Designing a minibinder for a DUF4326 protein

The target is a DUF4326 domain-containing protein from Iodobacter fluviatilis: MKISNRIIAVEVTEVANKDVGDKYDVYIGRGTPWGNPFPIGEDGMSREDVINKYRLYFEKEILTDPIKRKNILSLKGKILGCHCKPLPCHGDVIAEYLNTFKGDDD

The starting binder has 88 residues: MSKLELIRIQMMSQVDFMLDRVPGNPEIRAKLEEIMEIIESKGVSAEHLREHLDLIQEFAREAFPDDPEEADDADEFFDHLREQLKSS

Modelled complex:
């Protein structure tokens, strides 16, 4: 018998906007270790630009450091709080990684 | 992982983050390192964690001296954790 993917929904990492009263587990803003170090407007950077820079930073600096990677993995299945949704944010990069990560779920 | 353990991990991550950014003040660094050692110990109660959260928050403005918005964002982190400790 097949088991539906929806049975494991509690392991889905989500991004929520704290400003609209949504509940969240971990704040990921700039003053935290999980924040995007690239501010919108610096050097004329758009929201898309800073998220693209964050993605490279995430791949090059976060995922390559065993301690930082372990800290990111601790967020798996948690609701990440930001100020951005429904607009895109760096939390989408984190959630994408955690929701497609297969290493520990065998 | 328990909610209290997730809170402890977040506090440890935040202190480590702040240690990389604290100016060359050896007294502040020593206090943050002391707090880190306490938080790492097992058996720390939610009340004890909340007291150390308050101390860490007091040092946050010194960790972000040139960016008041970053300090304000850190306050949101601390306020959220404090709220979670009340419900734990």
């Amino acid at each position: 018998m097949k088991i539906s993917n929806r049975i494991i929904a509690v392991e889905v990492t989500e991004v929520a906007n704290k400003d609209v009263g949504d509940k969240y587990d971990v704040y990921i803003g700039r003053g935290t270790p999980w924040g995007n170090p690239f501010p919108i407007g610096e050097d004329g950077m758009s929201r898309e630009d800073v998220i693209n820079k964050y993605r490279l930073y995430f791949e090059k600096e976060i995922l390559t450091d065993p301690i930082k990677r372990k800290n990111i993995l601790s967020l798996k299945g948690k609701i990440l709080g930001c100020h951005c949704k429904p607009l895109p944010c760096h939390g989408d990069v984190i959630a994408e990684y955690l929701n497609t990560f297969k290493g520990d779920d065998d | 992982m328990s909610k209290l353990e997730l809170i402890r991990i977040q506090m440890m991550s935040q202190v480590d983050f702040m240690l990389d950014r604290v100016p060359g003040n050896p007294e502040i660094r020593a206090k943050l390192e002391e707090i880190m050692e306490i938080i790492e110990s097992k058996g720390v109660s939610a009340e004890h964690l909340r007291e150390h959260l308050d101390l860490i928050q007091e040092f946050a403005r010194e960790a972000f001296p040139d960016d008041p918005e970053e300090a304000d964002d850190a306050d949101e982190f601390f306020d959220h954790l404090r709220e979670q400790l009340k419900s734990s």

The site centers on a target loop running from Tyr24 to Trp34, which the binder meets with its first and fourth helices. All structures and outcomes here are computed and may not reflect real binding. Each variant makes replacements in the baseline, the best binder so far.

Binder His80, in helix 4, packs against target Tyr24 and hydrogen-bonds to it and Asp25. Is there any binding penalty from H80N? Prediction: Yes, a penalty. The variant has no reliable placement on the target. Asparagine can hydrogen-bond but probably lacks the ring's reach and packing surface.

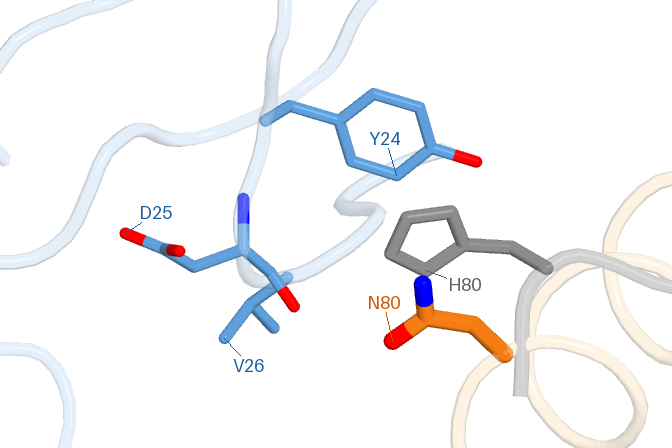
H80N beside target Tyr24, Asp25 and Val26, with the old side chain gray, the new one orange and target residues blue. Only one of the repeated predictions is pictured each time, with dashes for its possible hydrogen bonds; some don't hold up in repeat predictions, and the text doesn't count them.

Binder Met1 grazes target Ser74. Is the M1N variant a tighter or a looser binder? Prediction: Neither; it roughly matches the baseline, which stays. Asn1 makes no lasting contact, while binder Ile9 picks up Ser74. The tip of the chain seems to contribute little here.

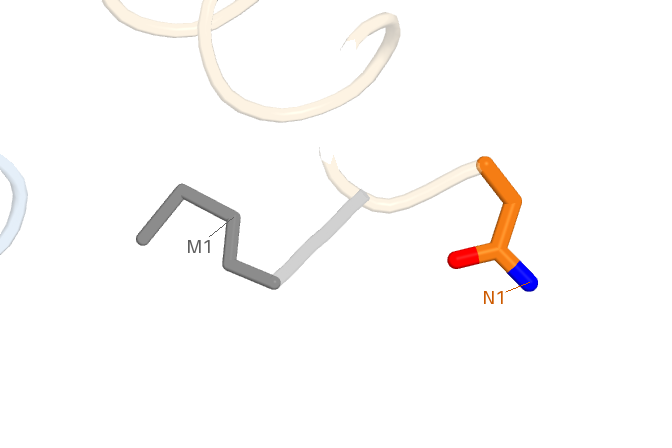
M1N, with the old binder laid onto the new pose and no target residue near enough to draw.

Binder Gln84, in helix 4, hydrogen-bonds to the backbone of target Asp25. With Q84M, does binding go down? Prediction: No, it goes up, and this becomes the baseline. Met84 only brushes Asp25, and binder Glu69 loses its salt bridge to target Arg30. The contacts do not explain the gain.

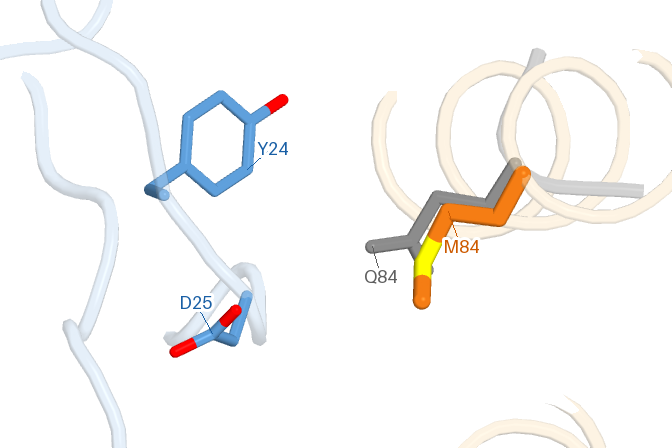
Q84M beside target Tyr24 and Asp25.

Binder Ser13, in helix 1, touches target Trp34 and hydrogen-bonds to Asn71. Binder Glu76, in helix 4, pairs with target Lys18 and hydrogen-bonds to Tyr27 and His83. Are S13Y and E76L tolerated together? Prediction: No, affinity is lost. Both new side chains still pack, but those polar links disappear. Leucine cannot replace a charged partner, though crowding by tyrosine could also contribute.

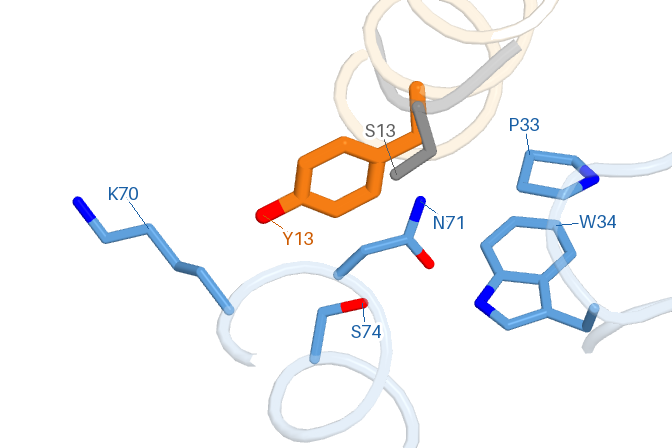
S13Y among target Pro33, Trp34, Lys70, Asn71 and Ser74.

Binder Phe77, in helix 4, rests on target Thr32 and Trp34, and Ser13 also meets Trp34. Any penalty from S13I with F77D? Prediction: Yes, a large one. No dependable bound arrangement emerges. Burying a charge in place of a ring is probably costly, but the branched isoleucine may share the blame.

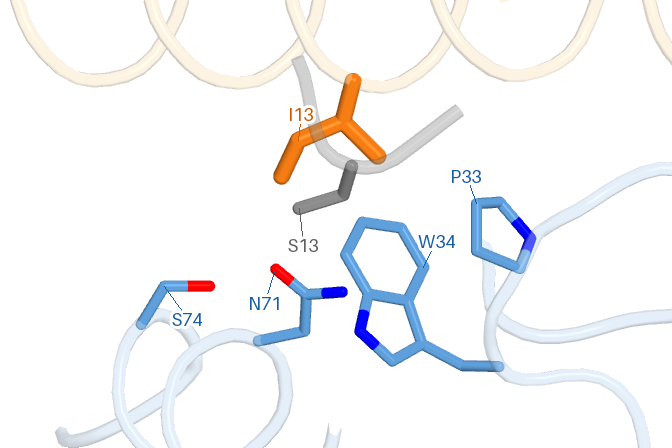
S13I among target Pro33, Trp34, Asn71 and Ser74.

Binder Glu70, in helix 4, lies against target Gly31. Does E70K bind more tightly or more loosely? Prediction: More tightly, so it is carried forward. Lys70 packs along target Arg30 despite their like charges, and binder Asp73 gains contacts with Tyr27, Gly29 and the Arg30 backbone. Better seating on the loop may outweigh the repulsion and two hydrogen bonds lost elsewhere.

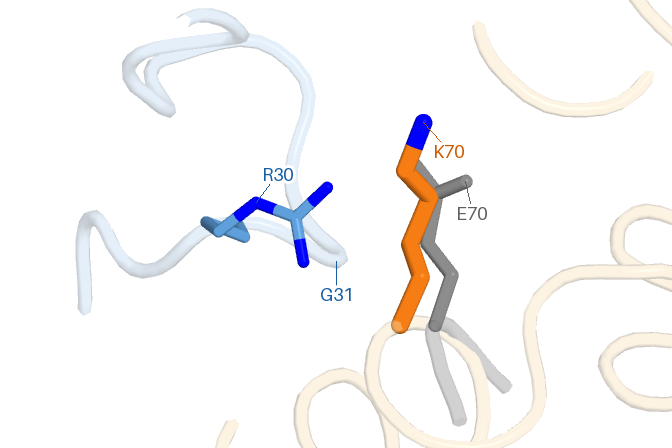
E70K beside target Arg30 and Gly31.

Binder Gln14, in helix 1, hydrogen-bonds to the backbone of target Gly31, while His80 holds Tyr24 and Asp25. If we introduce Q14D and H80N, does binding go down? Prediction: Yes, sharply. The binder's position becomes uncertain. H80N is already unfavorable alone, and aspartate, shorter than glutamine and unable to donate a hydrogen bond, may add to the cost.

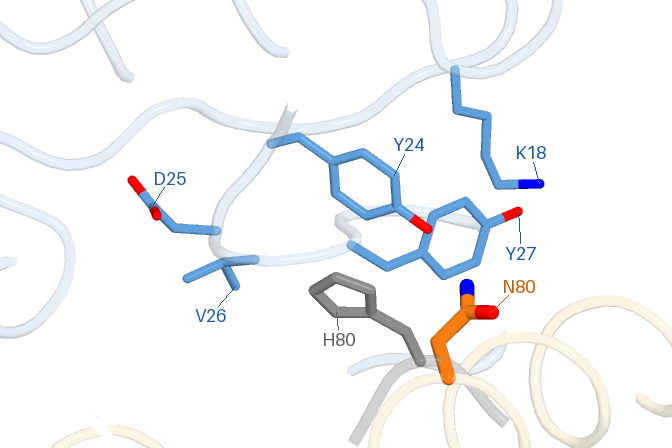
H80N, laid onto the earlier design's pose, near target Lys18, Tyr24, Asp25, Val26 and Tyr27.

In helix 1, binder Leu6 touches target Lys78, and Gln14 bonds to Gly31. Are L6F and Q14H tolerated without loss of affinity? Prediction: Yes, affinity even improves, and both join the baseline. Phe6 spreads across target Asp25, Val26, Leu75 and Lys78, while His14 rests on Pro33. Binder Gln10 gains hydrogen bonds to Trp34 and Ser74, and binder Asp16 pairs with Lys68. The larger ring plausibly fills a partly hydrophobic patch, though neither replacement is tested alone.

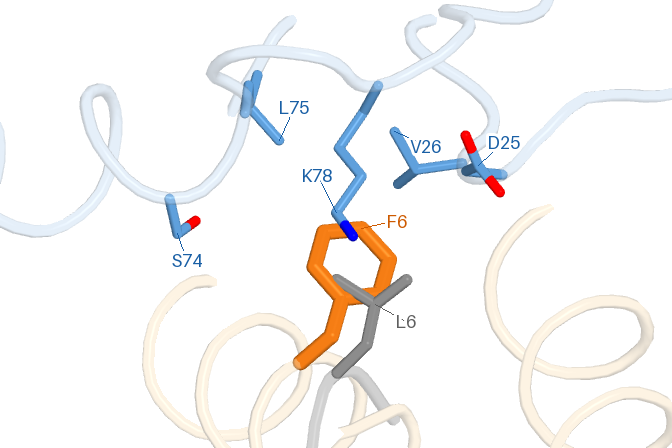
L6F among target Asp25, Val26, Ser74, Leu75 and Lys78.

Binder Ile28, in helix 2, has no lasting target contact, whereas Phe77 now covers target Val26, Tyr27, Thr32 and Pro33. Any penalty from I28L with F77M? Prediction: Yes, a heavy one. Met77 keeps only Thr32, and binder His80 loses a hydrogen bond to Tyr24. A flexible chain seems a poor substitute for the broad ring, although Leu28 could affect the fold.

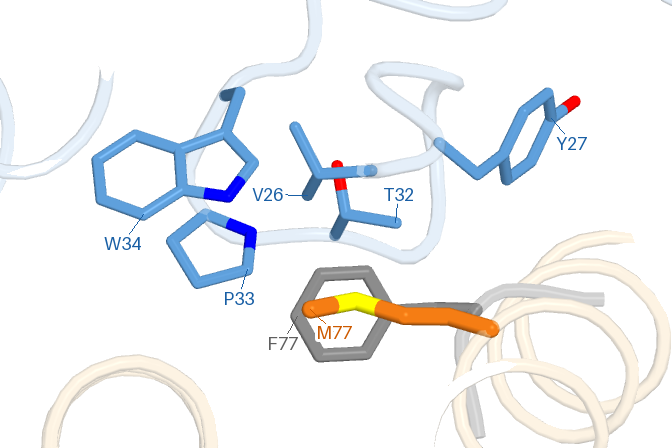
F77M among target Val26, Tyr27, Thr32, Pro33 and Trp34.

Binder His14 sits on target Pro33. Is H14Y a tighter or a looser binder? Prediction: Neither; affinity is about level, and histidine stays. Tyr14 packs on target Gly31, Thr32 and Pro33 and hydrogen-bonds to the Gly31 backbone. There appears to be room for a bigger ring but no reward for it.

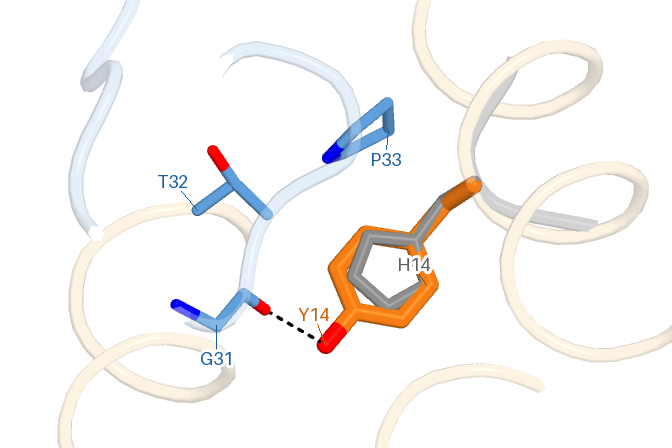
H14Y beside target Gly31, Thr32 and Pro33.

Binder His52, in helix 3, makes no steady target contact. Binder Asp73, in helix 4, nestles by target Gly29 and hydrogen-bonds to Tyr27 and the backbone of Arg30 and Gly31. With H52Q and D73E, does binding go down? Prediction: Yes, it drops. Glu73 keeps Tyr27 and Arg30 but loses both glycines. Its extra carbon probably spoils a close fit, though H52Q may contribute.

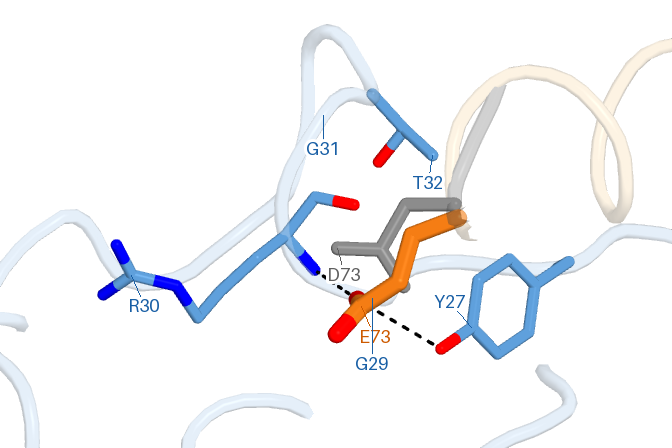
D73E beside target Tyr27, Gly29, Arg30, Gly31 and Thr32.

Binder Phe6 covers the patch around target Leu75, binder Phe17 in helix 1 lies over Gly31 to Pro33, and binder Asp73 grips the same loop. Are F6M, F17H and D73E tolerated? Prediction: No, much affinity is lost. The model cannot place this binder with confidence. Two hydrophobic rings and a short acid change at once, so the cause cannot be singled out.

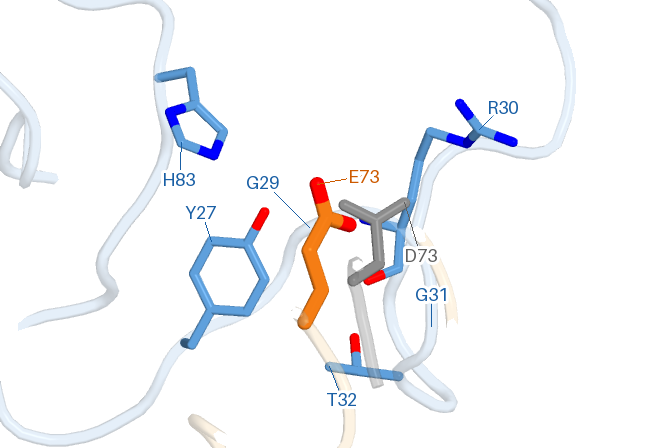
D73E near target Tyr27, Gly29, Arg30, Gly31, Thr32 and His83.

Binder Asp20, in helix 1, forms a salt bridge with target Lys68. Binder Lys70 packs on Arg30 and Gly31, and binder Ala74 skims Gly31. Any penalty from D20V, K70E and A74T? Prediction: Yes, binding weakens. Thr74 adds a hydrogen bond to the Gly31 backbone, but Val20 gives up the salt bridge and Glu70 leaves Arg30. The decline agrees with the earlier preference for lysine over glutamate.

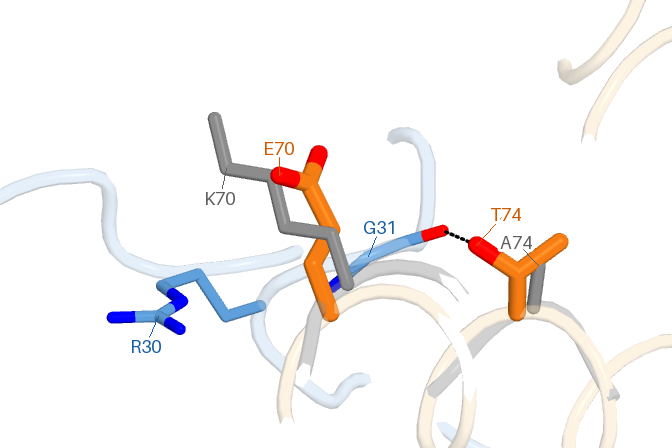
K70E and A74T beside target Arg30 and Gly31.

Binder Glu34 and Ile38, in helix 2, have no steady target contacts, while Lys70 lies near the like charge of target Arg30. Is the variant with E34A, I38Q and K70M tighter or looser? Prediction: Tighter, and all three enter the baseline. Met70 keeps the packing on Arg30 and Gly31 without the repulsion. That is a plausible reason, though the helix 2 replacements may help indirectly.

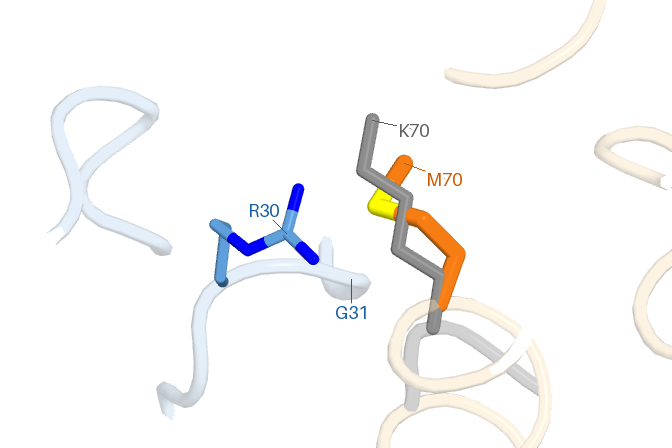
K70M beside target Arg30 and Gly31.

Binder Met1 touches target Ser74, binder His14 now both bonds to Gly31 and packs on Pro33, and binder Glu33 has no regular target partner. With M1Q, H14Q and E33S, does binding go down? Prediction: Yes, steeply. Gln14 keeps histidine's contacts, Gln1 leaves Ser74, and binder Asp16 loses its salt bridge to Lys68. These modest shifts do not readily explain so large a drop.

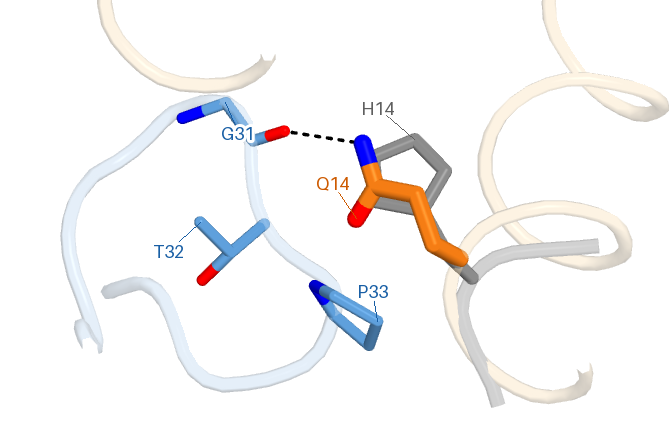
H14Q beside target Gly31, Thr32 and Pro33.

Binder Phe77 spans target Val26, Tyr27, Thr32 and Pro33. Is F77A tolerated without loss of affinity? Prediction: No, the loss is large. Ala77 reaches only Tyr27, and the contacts of helix 1 rearrange. This lone replacement suggests that the ring fills a central space and helps seat both helices.

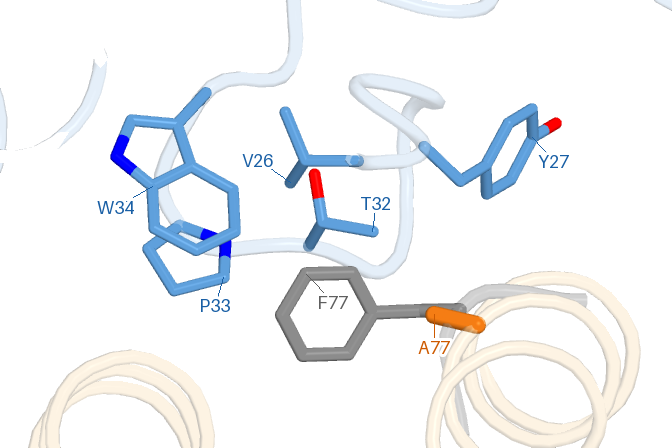
F77A among target Val26, Tyr27, Thr32, Pro33 and Trp34.

Binder Ser13 packs on target Pro33 and Trp34 and hydrogen-bonds to Asn71. Any penalty from S13A? Prediction: None, and no bonus either, so serine stays. Ala13 touches all three without the hydrogen bond. Small size may matter more here than the hydroxyl.

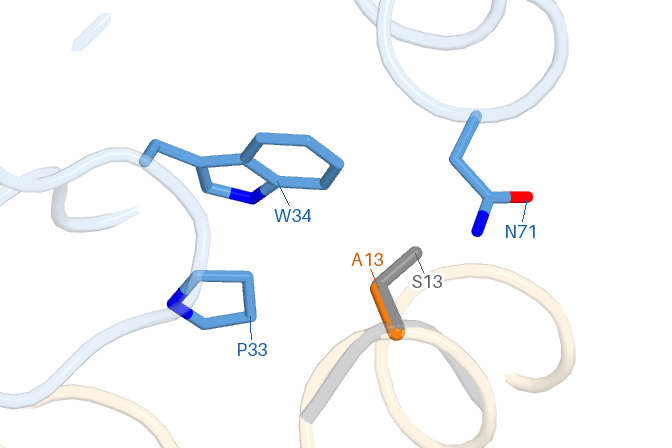
S13A beside target Pro33, Trp34 and Asn71.

The best design carries L6F, Q14H, E34A, I38Q, E70M and Q84M, and is predicted to bind far better than the start: MSKLEFIRIQMMSHVDFMLDRVPGNPEIRAKLEAIMEQIESKGVSAEHLREHLDLIQEFAREAFPDDPEMADDADEFFDHLREMLKSS

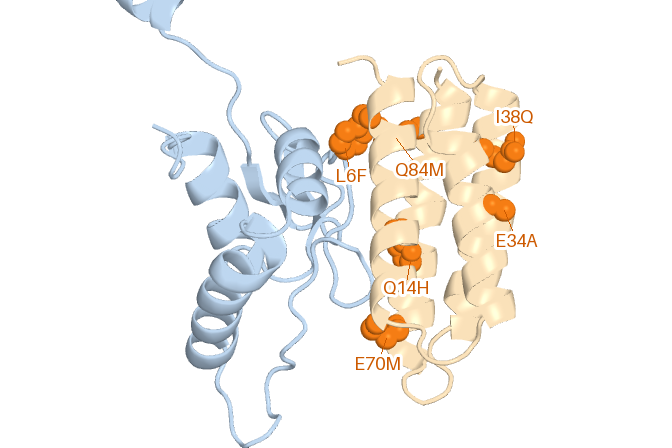
The final complex, with the target pale blue, the binder pale orange and side chains that differ from the start as orange spheres.

The predictions favor a binder that covers the target's loop with rings. Binder Phe77, over target Val26, Tyr27, Thr32 and Pro33, and binder His80, against Tyr24, have the clearest support, since replacing either alone is costly. Phe6 near target Leu75 and Phe17 over Pro33 also look useful, though they change only alongside other positions.

Around these rings, the predictions favor histidine or tyrosine at binder position 14, serine or alanine at 13, and a long, uncharged side chain at 70 along target Arg30. Methionine at 84 is preferred for unclear reasons. With less certainty, they favor a short Asp73 against the loop backbone, Glu76 facing target Lys18, and Asp16 and Asp20 facing target Lys68. They argue against shrinking the rings, adding bulk at 13, lengthening the acid at 73, or placing an acid at 70 merely because an arginine is nearby.